Researcher: The target is UPF0250 protein HCH_05838 from Hahella chejuensis. Its sequence is MTDSQKEAPKIEFPCDYPLKVIGVAGPDFQEVVATIVRAHAPEFDASSIDALDSRNGKYLSLRFSIQAQSEEHIRRLFLDLKAHSAVQMVL

The starting design is a 65-residue minibinder: QKRMSLYDFLEFQAEQNRPFVEKARRVISERTGLADSYSDAEIVQALQENFSDDDLFDILDEVNQ

The predicted pose of the binder on its target:
Amino acid sequence: MTDSQKEAPKIEFPCDYPLKVIGVAGPDFQEVVATIVRAHAPEFDASSIDALDSRNGKYLSLRFSIQAQSEEHIRRLFLDLKAHSAVQMVL
Amino acid sequence: QKRMSLYDFLEFQAEQNRPFVEKARRVISERTGLADSYSDAEIVQALQENFSDDDLFDILDEVNQ
């Protein structure tokens, strides 16, 4: 066994976990995402979202963090976000 | 107490984003000149760490064509 730089990192919970959600731009997209996130993380502060419009106005990128309690917590949030028709990518 | 392997989670993310990951794999292969040798986890990690939002928007346009 080596202590090489290629060891996979572990994430311990609870932690602040960063997320990026990209979807079809629309006037309600940010609030839709915030509503989904708050259902999973009631403490989530939607004013913390960092939003970036694509140059052609087609997409919106939302960056934020949640306090993740477990891997299952993050997985459930990812699935709910991806299930929404306006959401194109969750990272 | 509770712990998660980062790479296991990145693999999960790849499954939820499959068409996007496959397009990203091609973009990375073209940019680096390397074969498609990157794992799904490595692709997702690169998307998070090495792609700008503009890069991600471009990939989405290609996937949605």
């Amino acid at each position: 066994m080596t202590d090489s730089q290629k060891e996979a990192p572990k994430i311990e919970f609870p932690c602040d976990y960063p997320l990026k959600v990209i979807g079809v731009a629309g006037p309600d997209f940010q609030e839709v995402v915030a509503t989904i996130v708050r259902a999973h993380a009631p403490e989530f502060d939607a004013s913390s979202i960092d939003a970036l419009d694509s140059r052609n106005g087609k997409y919106l990128s939302l960056r934020f963090s949640i306090q993740a309690q477990s891997e299952e917590h993050i997985r459930r949030l990812f699935l709910d976000l991806k299930a929404h028709s306006a959401v194109q990518m969750v990272l | 107490q509770k712990r998660m392997s980062l790479y296991d989670f990145l693999e999960f993310q790849a499954e939820q984003n499959r068409p996007f990951v496959e397009k990203a794999r091609r973009v990375i292969s073209e940019r680096t000149g390397l074969a498609d040798s990157y794992s799904d986890a490595e692709i997702v990690q690169a998307l998070q760490e090495n792609f700008s939002d503009d890069d991600l928007f471009d990939i989405l346009d290609e996937v949605n064509q």

What does the site look like?

Modeller: It spans a target helix, several strands and nearby loops. The binder's N-terminal stretch pairs with the backbone of target I11 and F13, its first helix lies against the target helix around F78, and its third helix covers the sheet around target I22 and Y59. All structures and binding effects here are predicted, not measured.

Researcher: How does the mutant K2N+L6E+Q16E fare?

Modeller: It scores level with the start, which remains the incumbent. Binder N2 keeps its backbone hydrogen bond to target F13, rests against F13 and S70, and bonds to the Q69 backbone. Binder E6 holds target P9 as leucine does and also reaches I11. Binder E16 meets target F78, L79 and K82, where glutamine only grazes the latter two. Together, these extra contacts bring no net gain.

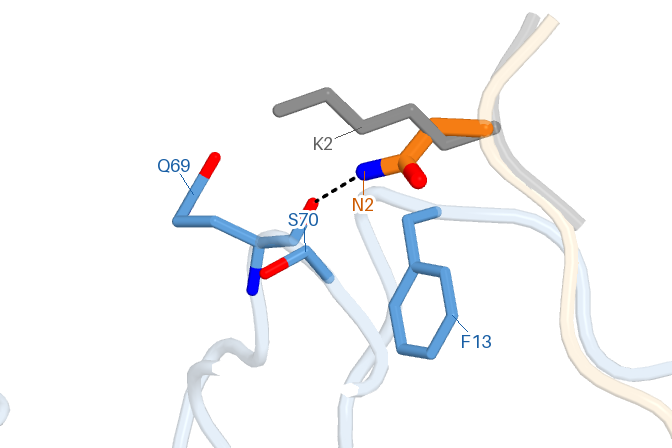
K2N is shown with the old side chain in gray, the new one in orange, and target F13, Q69 and S70 in blue. Here and below, any dashes link polar atoms that lie close in one sampled model; some don't hold up in repeat predictions, and the text doesn't count them.

Researcher: What about K2Y+F20L+F57Y?

Modeller: That scores slightly below the incumbent. Binder Y2 retains the backbone bond to target F13, and L20 still touches target M89. Binder Y57 keeps the phenylalanine's neighbours and adds a hydrogen bond to the target L52 backbone, while binder N64 loses its bond to target Y59. The small drop cannot be assigned to any one swap.

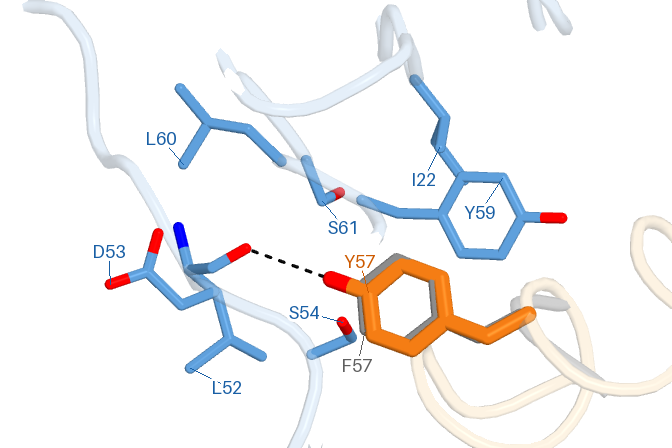
F57Y is shown with target I22, L52, D53, S54, Y59 and S61.

Researcher: And R3D alone?

Modeller: It ties with the incumbent and is not kept. The binder's arginine forms a salt bridge with target E12; aspartate stays in contact but cannot pair with another acid. That suggests the bridge contributes little.

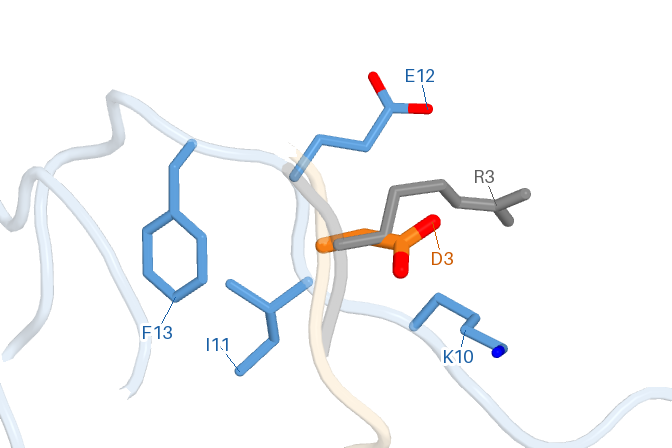
R3D appears beside target K10, I11, E12 and F13.

Researcher: What does L56K do in the third helix?

Modeller: This mutant scores above the incumbent and replaces it. Leucine lies against target K20, I22 and L91. Lysine keeps those and reaches M89, and binder F20 gains contact with target Q88. Lysine's long hydrocarbon stem can cover nonpolar surface, which may offset putting a positive charge near target K20, though the contacts do not establish the cause.

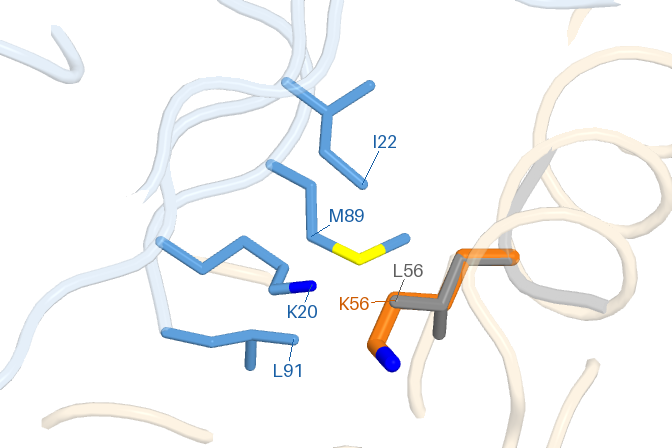
L56K is drawn among target K20, I22, M89 and L91.

Researcher: With K56 in place, how does L60I compare?

Modeller: It scores above the incumbent, so I60 is carried forward too. Both side chains touch target I22, Y59, Q88 and M89. Isoleucine branches closer to the backbone and may fit this patch more snugly, but the unchanged partners leave that an inference.

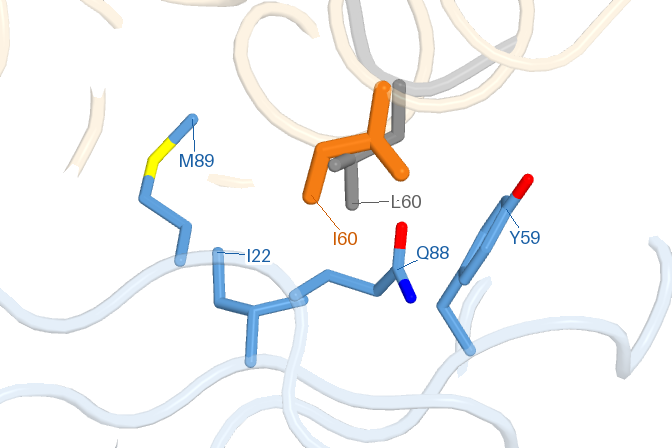
L60I is shown with target I22, Y59, Q88 and M89.

Researcher: What happens with K56Q?

Modeller: It scores about the same, and K56 stays. Glutamine trades lysine's packing against target K20, I22, M89 and L91 for a hydrogen bond to K20. Among other shifts, binder D53 loses its bond to target S61. A positive charge seems unnecessary at binder position 56.

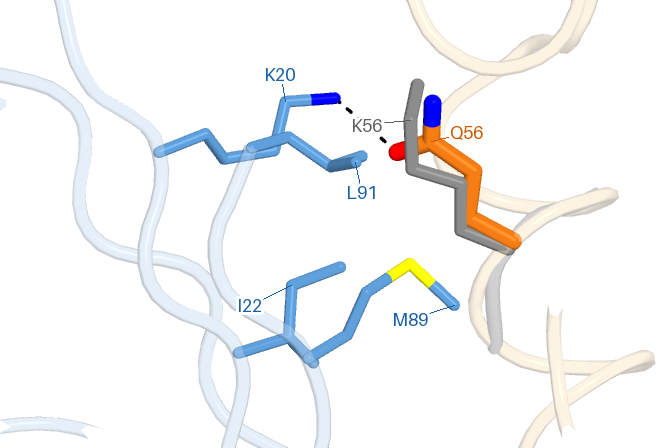
K56Q appears with target K20, I22, M89 and L91.

Researcher: And N17L, in the first helix?

Modeller: The mutant comes out even with the incumbent, which keeps N17. Asparagine hydrogen-bonds to the backbone of target V90. Leucine's side chain cannot, and leans on target F78 instead, while binder F9 loses touch with target Y17 and F78. The gains and losses may cancel.

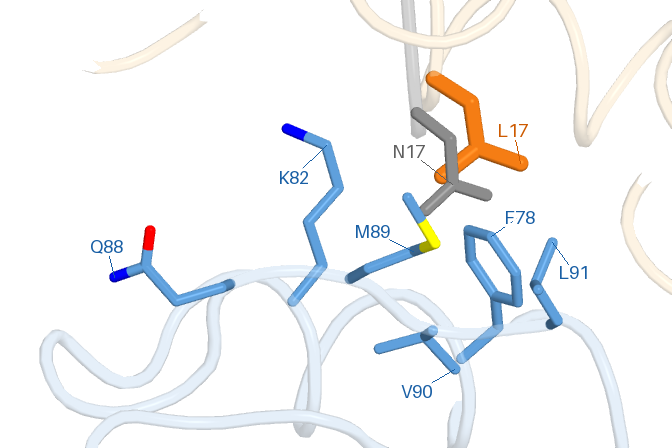
N17L is drawn near target F78, K82, M89 and V90.

Researcher: How about F9M?

Modeller: It scores neither above nor below the incumbent, so F9 remains. The binder's ring touches target Y17, I74, R75 and F78, whereas methionine reaches only I74. Apparently a flexible nonpolar side chain is enough here, despite the ring's wider reach.

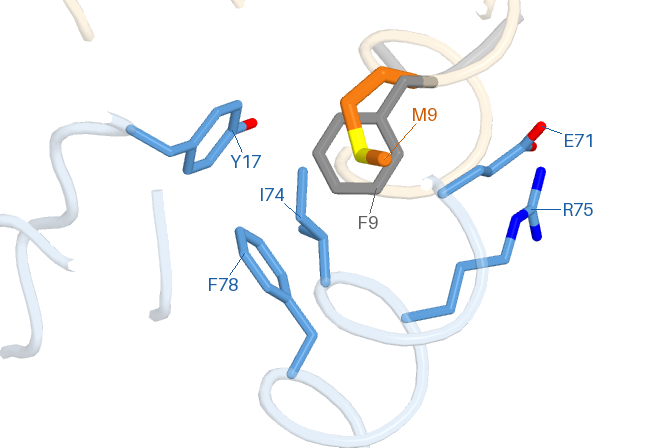
F9M is shown with target Y17, E71, I74, R75 and F78.

Researcher: What comes of Q16L+F20I+D61F?

Modeller: Scoring slightly above the incumbent, it takes over with all three swaps. Binder L16 settles against target F78 and K82, where glutamine only skims L79 and K82. Binder I20 keeps target M89 but lets go of Q88. Binder F61 gives up aspartate's salt bridge to target K58 and hydrogen bond to Y59, and hardly reaches either residue. Nonpolar cover for target F78 is a plausible benefit, but no mutant isolates it.

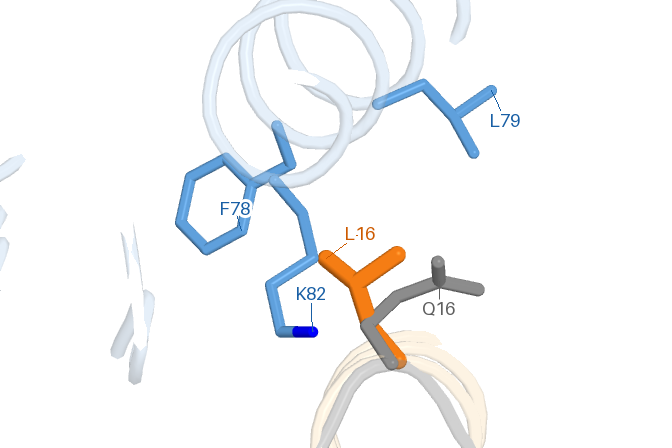
Q16L appears beside target F78, L79 and K82.

Researcher: From there, what about K2N+R3S+F61D?

Modeller: It scores on a par with the incumbent, which stands. Binder N2 exchanges contact with target S70 for a bond to the Q69 backbone. Binder S3 loses the salt bridge that arginine now makes with target E7, and binder D61 recovers its links to target K58 and Y59. These changes either offset each other or each matter little.

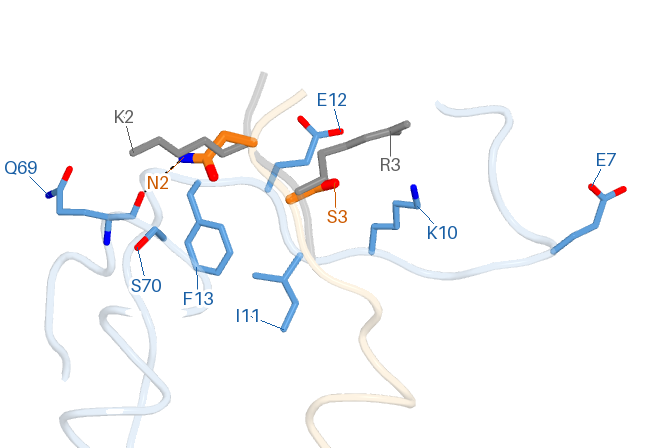
K2N and R3S are drawn with target E7, K10, E12, F13, Q69 and S70.

Researcher: How does F12E fare?

Modeller: It falls far below the incumbent. Binder F12 lies across R75, F78 and L79 on the target helix. Glutamate loses that packing and brings a negative charge close to target E71. Binder K2 also loses its backbone bond to target F13. Uncovering a largely nonpolar patch while adding repulsion probably explains the drop.

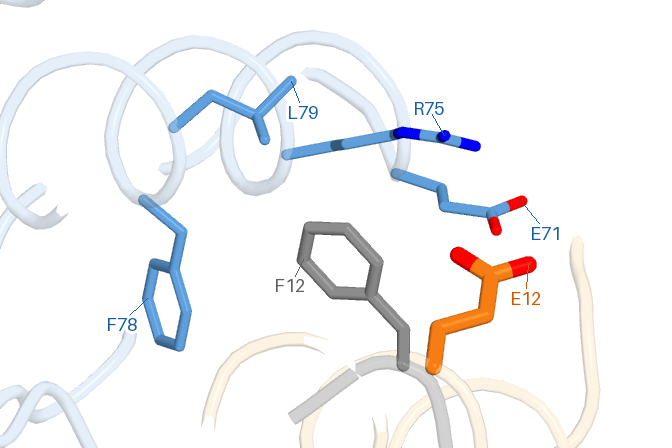
F12E is shown with target E71, R75, F78 and L79.

Researcher: And F61L?

Modeller: The two designs score alike, so F61 stays. Leucine rests against target Y59, which phenylalanine only brushes, and binder N64 gains a hydrogen bond to that tyrosine. Closer contact here seems to add little.

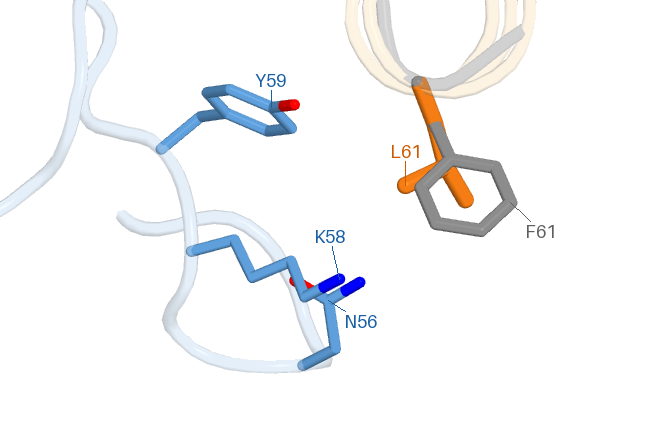
F61L appears near target N56, K58 and Y59.

Researcher: What does R3S do by itself?

Modeller: It scores level, leaving the incumbent in place. Serine still touches target K10 and E12 but has no salt bridge to E7. As with R3D, the arginine's charge looks dispensable.

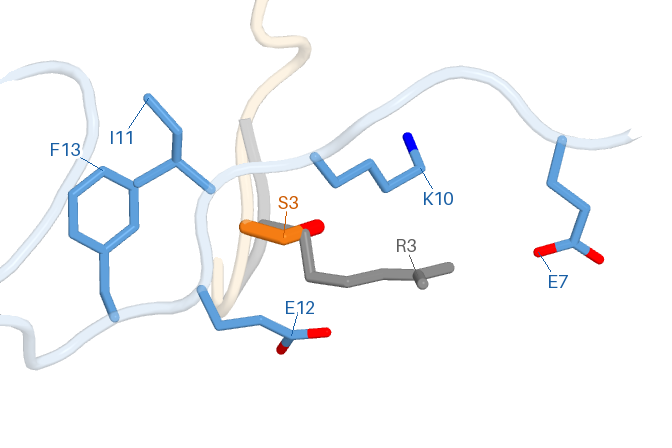
R3S is drawn with target E7, K10, I11, E12 and F13.

Researcher: What about L6W+D8Q+F57L?

Modeller: That mutant scores far below the incumbent. Binder W6 touches target A8 and P9 but lacks leucine's backbone bond to P9, and nearby binder M4 leaves target E71 and I74. Binder position 8 stays at the fringe of target R75. Binder L57 holds target I22 and S54 but loses the ring's contacts with target D53, Y59 and S61. Disturbed N-terminal pairing, reduced cover of the sheet, or both could be responsible; the swaps are not separated.

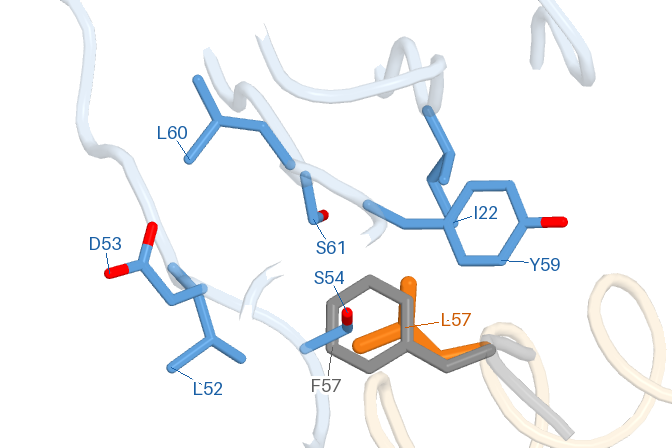
F57L is shown with target I22, D53, S54, Y59 and S61.

Researcher: How does K56F compare?

Modeller: It matches the incumbent, and lysine is retained. Phenylalanine meets the same target residues, K20, I22, M89 and L91. Binder L47 and Q48 gain contact with target L91, while binder I60 loses target M89. Since glutamine and phenylalanine both tie with lysine, neither charge nor these contacts explain why lysine scores above leucine.

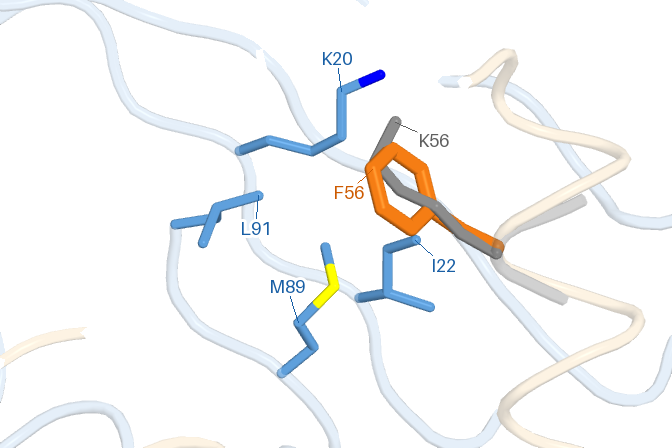
K56F appears among target K20, I22, M89 and L91.

Researcher: Which design ranks highest overall?

Modeller: The one carrying Q16L+F20I+L56K+L60I+D61F. It scores far above the start, and its interface is predicted with confidence. Its sequence is QKRMSLYDFLEFQAELNRPIVEKARRVISERTGLADSYSDAEIVQALQENFSDDDKFDIIFEVNQ

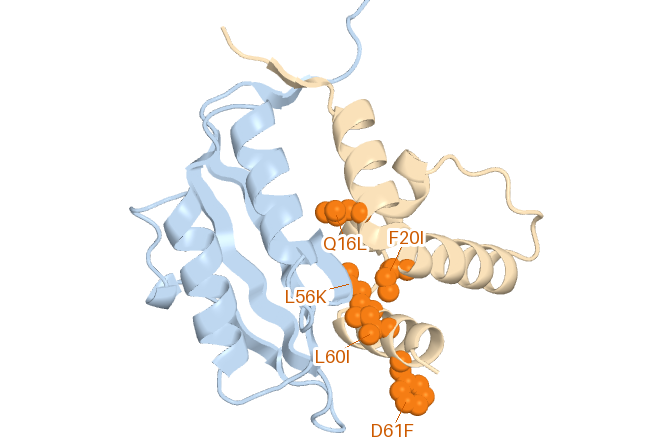
The whole final complex is shown with the target in pale blue, the binder in pale orange, and the side chains that differ from the start as orange spheres.

Researcher: So what does this target want from a binder?

Modeller: The predictions favor backbone pairing from binder positions 2, 4 and 6 to target F13, I11 and P9, alongside nonpolar cover of the target's helix and sheet. Against the helix, they favor phenylalanine at binder position 12, with phenylalanine or methionine at 9 and possibly leucine at 16. Against the sheet, they favor isoleucine over leucine at binder position 60, and lysine over leucine at 56, where glutamine or phenylalanine serves about as well. An aromatic ring at binder position 57 looks worth keeping, though that evidence comes from combined swaps.

Binder positions 3 and 61 accept varied side chains, and their salt bridges appear to add little to predicted binding. The changes to avoid are glutamate at binder position 12, near target E71, and the combination L6W+D8Q+F57L, which adds bulk at the backbone pairing and takes a ring off the sheet.